Client: The site I'm looking at, on an acyl dehydratase from Actinomycetes, features an arginine projecting from a face of β-strands. I have a nanobody design against it and some mutants to ask about.

The target sequence: MGITRTATHTFSSEQIDVCARLTGDLGAHHMGGHGDRRMAQGALTLTAVPLLAEPGVHMRKLSFTFLAPVFAGDTVTATVSVQEAEQAPDVPDGHVVLDCEVRVAGDDGAPVLAGTGVAELPRELFAELTREGS

The starting nanobody: EVQLVESGGGLVQPGGSLTLSCAASGFTFSRNWLAWYRQAPGKKRELVAGISTIGGTNYMDSVKGRFTISRDNAKNSVYLQMNSLRAEDTAVYYCAAENLTRDYTSYWGQGTLVTVSS

The two are predicted to dock like this:
């Protein structure tokens, strides 16, 4: 049984500047001059992904590729698909472990970030998050 | 050798229906995110519908309720059922497959033309 969620987000110059100051050494701020617009950091683009950024969700593993730049004022559409992992070690009582697919796209639907992950969360929280939007 | 071959395009009247098919070979189909894109003359290519490896779907707003994407991993095929077609749906439709792992790859078909006109 699998669940898919989609959300949109538009990044402001302010968000990018705050992220650059907090993360200074992550390289997104230092990707070179790109005209008069700041490029969003990869870490900032991940914040657009629904379900995985919720309180109580523990990311056991996240692996992703940055495929295209995102600039201030751009809107992205993030999609996450999750299903219970077939085999997962050390699952606490009352928790589930999810295999995740993540795709963040620009306004033309082309990918800007893609990846996979493994998330763990309380089963009750998973039920709450998946009921929303039905 | 990777191949994605679209079929099912054609001329249809407004309000009509078409089913697009895409047959895939040369890669592990079940491990790929699959999608239909379209591009009308003079316009940017746009994502119409996507379907995850686990069957989760997403649609552009203008096609929700009219189009249905599906996949059949046993036949290495992805489909787009298009109902209630409008003139605005006229475009070349492309099948795409994307491996979402950190070794990201994408594959594209040649496209199939859908013309919606009276």
């Amino acid at each position: 049984m699998g669940i898919t969620r989609t959300a949109t987000h538009t990044f402001s110059s302010e968000q990018i500047d705050v992220c650059a100051r907090l993360t200074g050494d992550l390289g997104a701020h230092h990707m070179g001059g790109h005209g008069d617009r700041r490029m969003a950091q990869g870490a900032l683009t991940l914040t657009a992904v629904p379900l995985l950024a919720e309180p109580g969700v523990h990311m056991r593993k996240l692996s992703f590729t940055f495929l295209a730049p995102v600039f201030a004022g751009d809107t992205v559409t993030a999609t996450v698909s999750v299903q219970e992992a077939e085999q997962a070690p050390d699952v606490p009582d009352g928790h589930v472990v999810l295999d995740c697919e993540v795709r963040v796209a620009g306004d033309d639907g082309a990918p800007v970030l893609a990846g996979t992950g493994v998330a763990e969360l309380p089963r009750e929280l998973f039920a709450e998050l998946t009921r929303e939007g039905s | 050798e990777v191949q994605l071959v679209e079929s099912g395009g054609g001329l249809v009247q407004p309000g009509g229906s078409l089913t697009l098919s895409c047959a895939a070979s040369g890669f592990t189909f079940s491990r790929n995110w699959l999608a239909w894109y379209r591009q009308a003359p003079g316009k940017k290519r746009e994502l119409v519908a996507g379907i995850s490896t686990i069957g989760g779907t997403n649609y552009m707003d203008s096609v929700k309720g009219r189009f249905t994407i599906s996949r059949d991993n046993a036949k290495n095929s992805v489909y787009l059922q298009m109902n209630s077609l409008r003139a605005e749906d006229t475009a070349v439709y492309y099948c795409a497959a994307e491996n979402l792992t950190r070794d990201y790859t994408s594959y594209w078909g040649q496209g199939t033309l859908v013309t919606v006109s009276s």

Consultant: The structures and outcomes I describe all come from a structural model, so they are plausible predictions that no measurement has confirmed. Numbering runs sequentially along each chain, without an antibody scheme.

Your arginine is target Arg103. The binder surrounds it with Trp33 from CDR1, Tyr37 from the framework, and Glu98 and Leu100 from CDR3. CDR2 lies against target Ser81 to Gln83 and Glu101. This design is our first baseline.

Client: What happens if binder isoleucine 54 goes to leucine, arginine 102 to tryptophan and tyrosine 104 to phenylalanine?

Consultant: That mutant is predicted to be harmful. In the baseline, Ile54 rests against target Gly2, Ser81, Val82 and Gln83, Arg102 makes a backbone hydrogen bond to target Thr65, and Tyr104 covers target Leu67, Pro111 and Ala114. The mutant has no reliable placement, so I can't single out a cause.

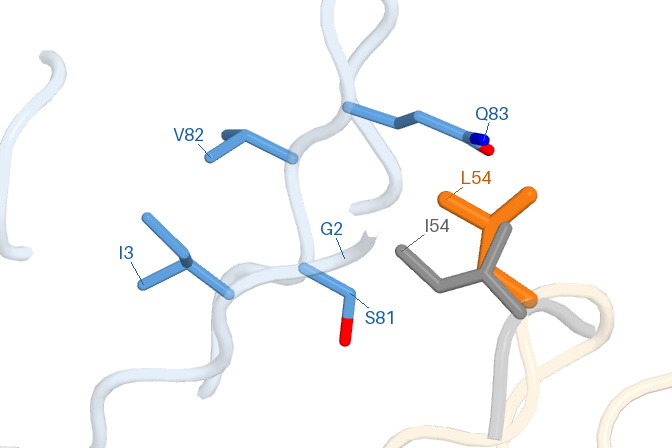
Isoleucine 54 to leucine, with the old side chain gray, the new one orange, and target residues including Gly2, Ser81 and Gln83 blue. These views use one predicted model apiece and draw its polar contacts as dashes; the description keeps to bonds found in a majority of the models.

Client: And isoleucine 54 to leucine with glutamate 98 to aspartate and arginine 102 to threonine?

Consultant: This too is predicted to be harmful. Binder Glu98 forms a salt bridge with target Arg103, which the shorter aspartate might struggle to reach. That is only an inference, since the changes come together and the new geometry is uncertain.

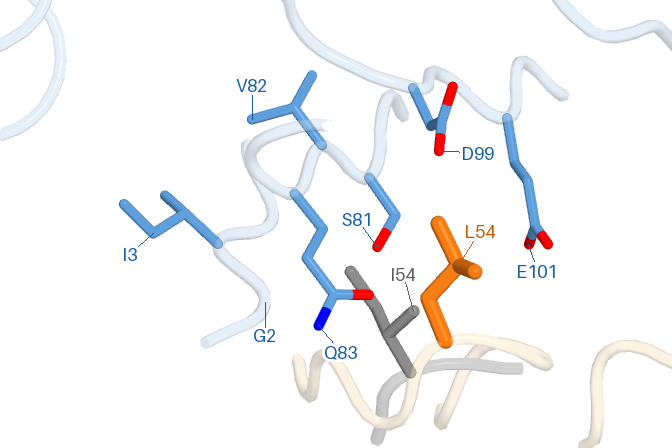
Isoleucine 54 to leucine beside target Ser81, Val82, Gln83 and Glu101.

Client: How about isoleucine 54 to histidine, leucine 100 to serine and tyrosine 104 to leucine?

Consultant: The combination is predicted to be harmful. Leu100 lies against target Arg103 and Ala114, and its backbone hydrogen bonds to that of target Gly115. Serine would give up most of that nonpolar surface, though the model offers no dependable pose to separate this from the other changes.

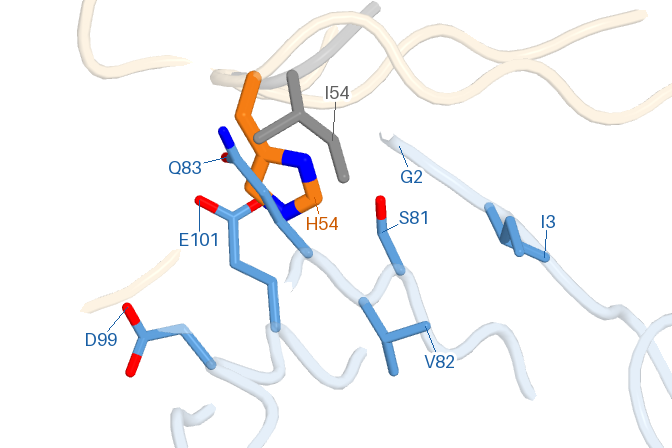
Isoleucine 54 to histidine near target Gly2, Ser81, Val82 and Gln83.

Client: Take asparagine 58 to leucine, arginine 102 to asparagine and tyrosine 104 to methionine.

Consultant: Together they are predicted to be harmful. Asn58, in CDR2, only grazes target Thr6 and Thr79, whereas Tyr104 packs against the target. Trading its ring for a flexible chain may be costly, but the new contacts are unresolved.

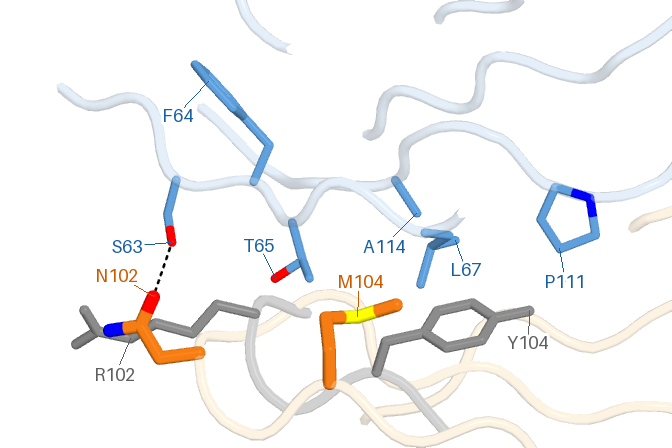
Tyrosine 104 to methionine and arginine 102 to asparagine, with target Thr65, Leu67, Pro111 and Ala114.

Client: What about threonine 101 to valine alone?

Consultant: It is predicted to be harmful. This CDR3 threonine just brushes target Thr65 and Thr116, yet replacing its hydroxyl with a methyl leaves no trustworthy pose. Such faint contacts don't explain the result.

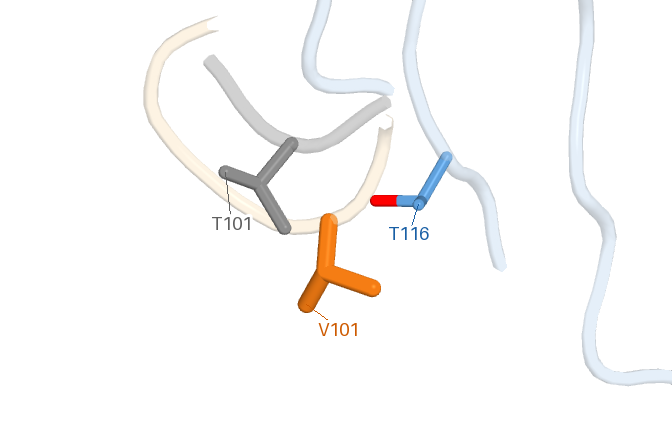
Threonine 101 to valine next to target Thr116.

Client: And glycine 56 to serine?

Consultant: That change is also predicted to be harmful. Gly56 hardly meets target Thr4, and the mutant can't be placed with confidence. Glycine allows backbone angles that other residues resist, so CDR2 may need it for its shape.

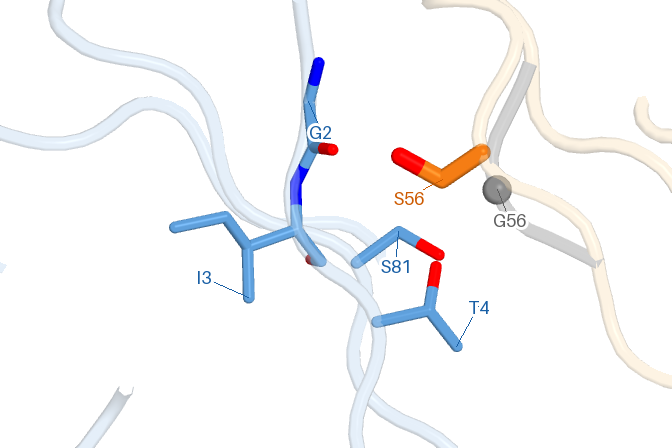
Glycine 56 to serine near target Gly2, Ile3, Thr4 and Ser81.

Client: What of glutamate 98 to tyrosine, arginine 102 to asparagine and tyrosine 104 to methionine?

Consultant: This set is predicted to be harmful. It removes both the charge that pairs with target Arg103 and the ring over target Leu67. Either loss could matter, but without a credible pose I can't divide the blame.

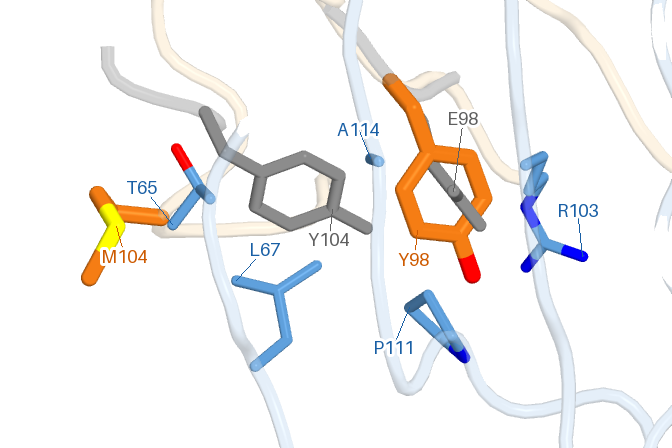
Tyrosine 104 to methionine and glutamate 98 to tyrosine, laid onto the baseline's pose, with target Leu67, Arg103 and Ala114.

Client: How does threonine 101 to serine fare?

Consultant: It is predicted to be helpful, and the mutant becomes the baseline. Ser101 skims target Thr65 and Thr116 as threonine does, while binder Tyr37 loses its packing against target Gly109, so the contacts don't account for the gain. Considering valine's result, the loop may prefer a small, polar, unbranched residue here.

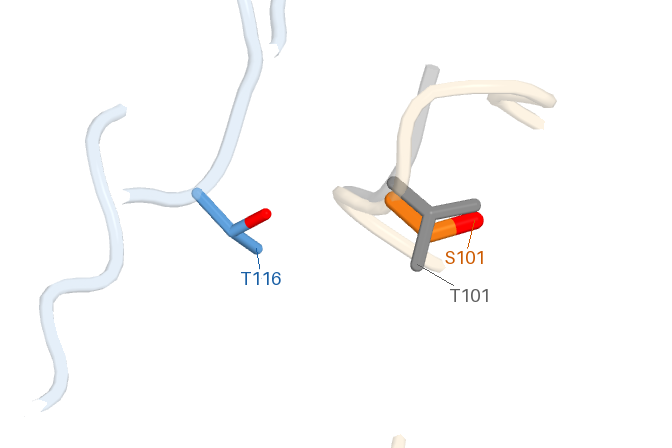
Threonine 101 to serine next to target Thr116.

Client: From there, what does tryptophan 33 to glutamate do?

Consultant: It is predicted to be very harmful. Trp33 lies against target Arg103, and an aromatic face suits arginine's flat, charged group. Glutamate offers an opposite charge but yields no reliable pose, suggesting that charge can't replace the broad ring.

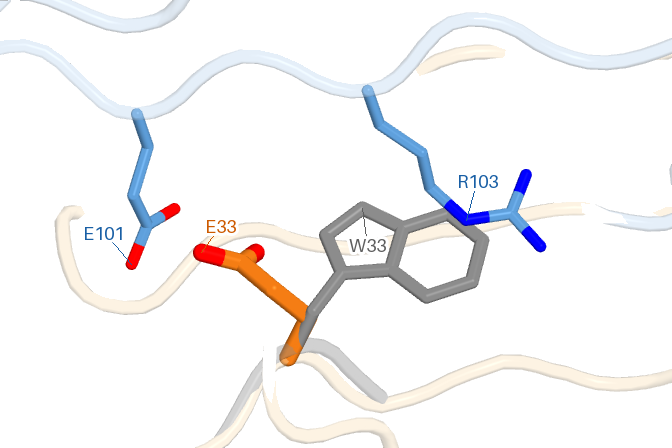
Tryptophan 33 to glutamate, laid onto the baseline's pose, with target Glu101 and Arg103.

Client: And arginine 102 to proline?

Consultant: That is predicted to be harmless but no improvement, so Arg102 stays. The backbone hydrogen bond to target Thr65 fades to a light touch, and binder Leu100 loses its packing with target Ala114. Binder Tyr104 now leans on Thr65, which may compensate.

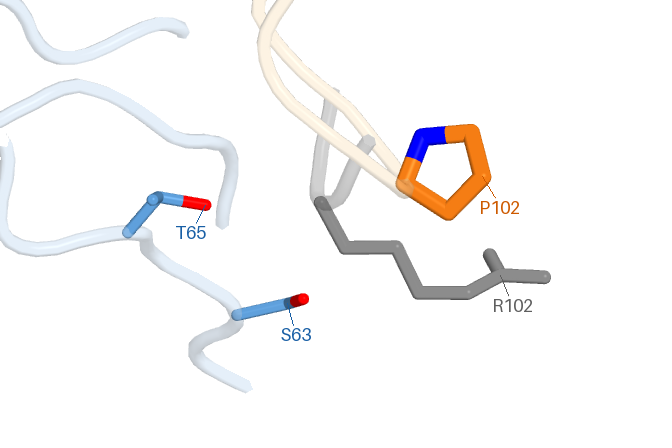
Arginine 102 to proline beside target Ser63 and Thr65.

Client: What about tyrosine 104 to tryptophan?

Consultant: The change is predicted to be strongly harmful. In this baseline Tyr104 sits on target Leu67 and Ala114. The larger double ring may not fit there, although the mutant's position is too uncertain to show a clash.

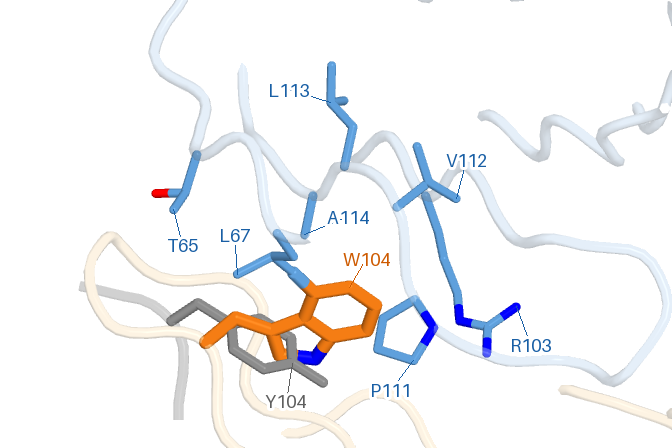
Tyrosine 104 to tryptophan among target Leu67, Pro111 and Ala114.

Client: And leucine 100 to tyrosine?

Consultant: It is likewise predicted to be very harmful. Leu100 now nestles among target Glu101, Arg103 and Ala114, keeping its backbone bond to Gly115. No convincing pose emerges with tyrosine, whose long, rigid side chain is perhaps too bulky for that space.

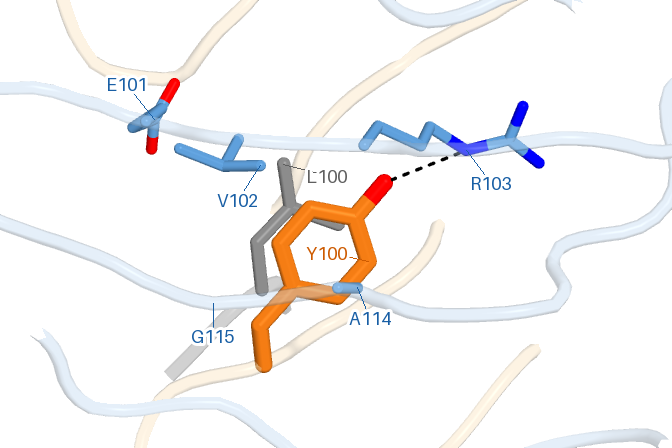
Leucine 100 to tyrosine with target Glu101, Arg103, Ala114 and Gly115.

Client: How about threonine 53 to histidine?

Consultant: This one is predicted to be harmless, about level with the baseline, and isn't carried forward. Both residues pack against and hydrogen bond to target Glu101. Histidine adds a hydrogen bond to target Gln83, and binder Tyr37 regains its packing with target Gly109, but the extra contacts bring no clear benefit.

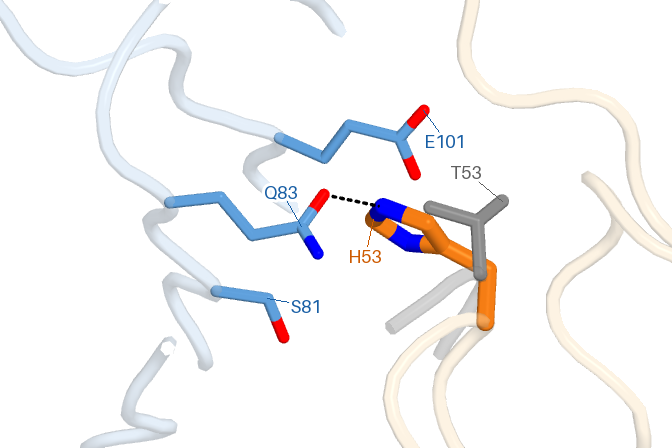
Threonine 53 to histidine near target Ser81, Gln83 and Glu101.

Client: Take threonine 53 to arginine, isoleucine 54 to phenylalanine and leucine 100 to isoleucine.

Consultant: That mutant is predicted to be very helpful, and all three changes enter the baseline. Arg53 forms a salt bridge with target Glu101. Phe54 keeps isoleucine's contact with target Ser81, Val82 and Gln83, extends onto Asp99, Cys100 and Glu101, and makes a backbone hydrogen bond with Gly2. A flat ring seems well suited to spanning both strands.

Ile100 packs against target Glu101, Ala114 and Gly115 but lacks leucine's backbone bond and Arg103 contact. Elsewhere, binder Tyr37 and Tyr104 regain packing with target Gly109 and Pro111 respectively, while binder Leu47 loses its contacts with target Asp108 and Gly109. This mutant alone can't tell us which change deserves credit.

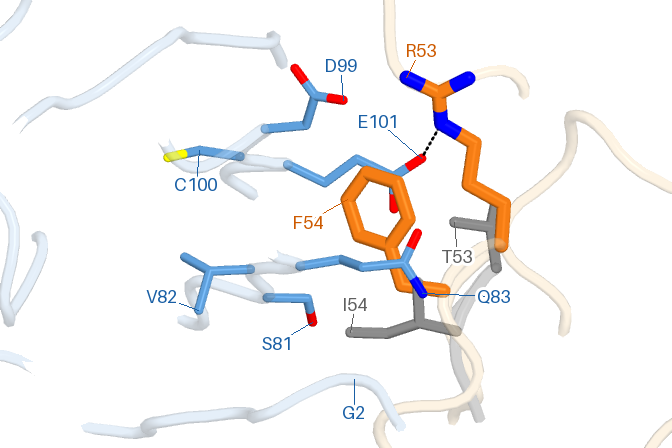
Isoleucine 54 to phenylalanine and threonine 53 to arginine, with target Ser81 to Gln83 and Asp99 to Glu101.

Client: What follows from serine 52 to arginine, phenylalanine 54 to tyrosine and threonine 57 to tyrosine?

Consultant: They are predicted to be severely harmful as a group. Ser52 only grazes target Ser81 and Glu101, as Thr57 does target Thr4, while Phe54 is closely packed. Every replacement is larger, so CDR2 may become crowded, but there is no dependable structure to confirm it.

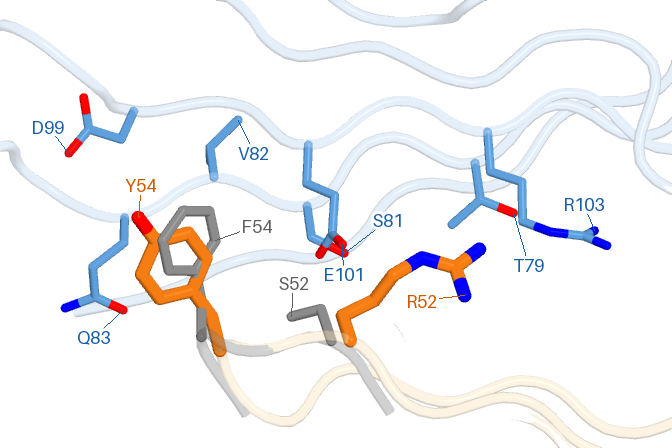
Phenylalanine 54 to tyrosine and serine 52 to arginine, near target Ser81, Gln83, Asp99 and Glu101.

Client: And taking arginine 53 to threonine again?

Consultant: The reversal is predicted to be harmless, with no real gain, so Arg53 remains. Threonine replaces the salt bridge to target Glu101 with hydrogen bonds. Binder Trp33, Ser52 and Asn58 pick up contacts with target Glu101, Ser81 and Thr79 respectively, and Ile100 loses its packing with target Gly115. Arginine therefore seems unnecessary for the large improvement.

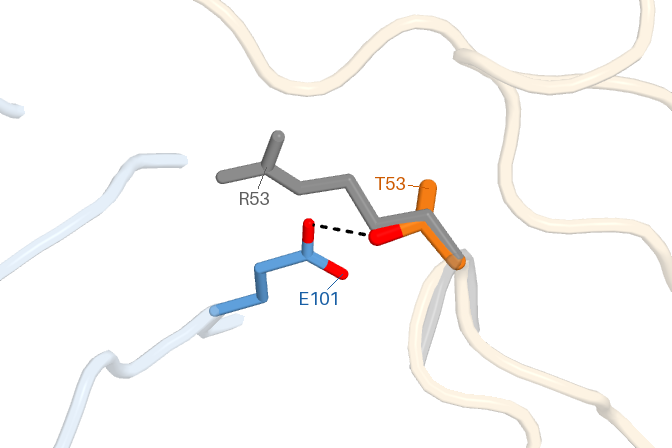
Arginine 53 to threonine beside target Glu101.

Client: What about returning isoleucine 100 to leucine?

Consultant: That is predicted to be helpful, and the baseline adopts it. Leucine recovers the packing against target Arg103 and the backbone bond to Gly115, although binder Arg53 loses its salt bridge to target Glu101. Leucine branches farther from the backbone than isoleucine, which may let the loop settle against the strand.

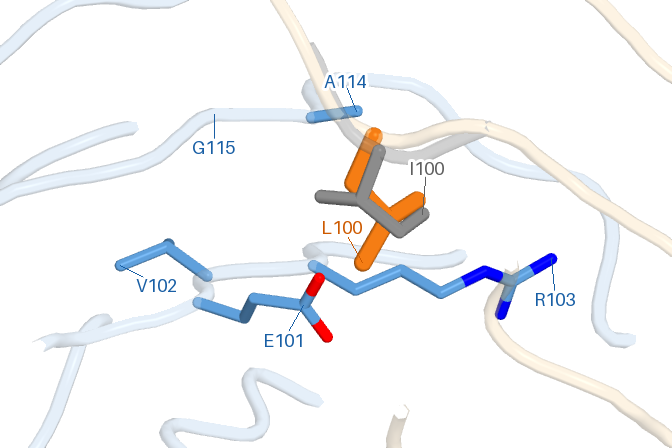
Isoleucine 100 to leucine with target Glu101, Arg103, Ala114 and Gly115.

Client: Which design comes out best overall?

Consultant: The one carrying threonine 53 to arginine, isoleucine 54 to phenylalanine and threonine 101 to serine. It is predicted to be far better than the start, with moderate confidence in the modelled interface.

Its sequence: EVQLVESGGGLVQPGGSLTLSCAASGFTFSRNWLAWYRQAPGKKRELVAGISRFGGTNYMDSVKGRFTISRDNAKNSVYLQMNSLRAEDTAVYYCAAENLSRDYTSYWGQGTLVTVSS

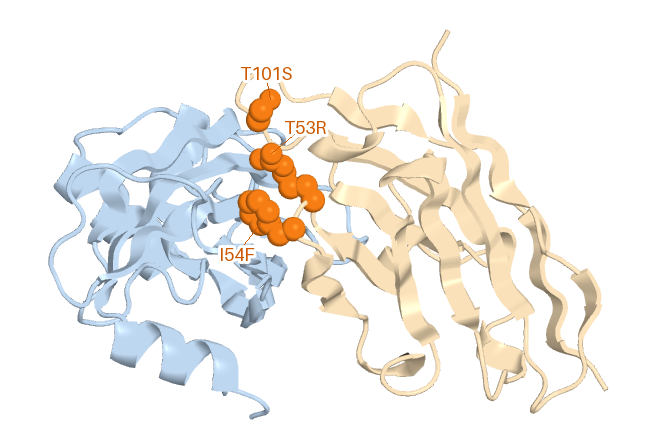
The whole final complex, with the target pale blue, the binder pale orange and the side chains that differ from the start as orange spheres.

Client: So what does this target want from a binder?

Consultant: The predictions favor enclosing target Arg103 with the binder's Trp33 ring, a hydrogen bond from Tyr37, a salt bridge from Glu98 and packing from Leu100, whose backbone also pairs with target Gly115. Binder Tyr104 covers target Leu67 and Ala114, and framework Lys44 forms a salt bridge with target Asp107.

They also favor phenylalanine at binder position 54, lying across two strands. The reversals at 53 and 100 point to it as the likely source of the large gain, though it is never changed alone. Binder position 101 does best with a small serine. Position 53 accepts threonine, histidine or arginine against target Glu101, and 102 tolerates proline.

They argue against glutamate at binder position 33, tyrosine or isoleucine at 100, tryptophan at 104, valine at 101, serine in place of Gly56, and enlarging 52, 54 and 57 together once phenylalanine is in place.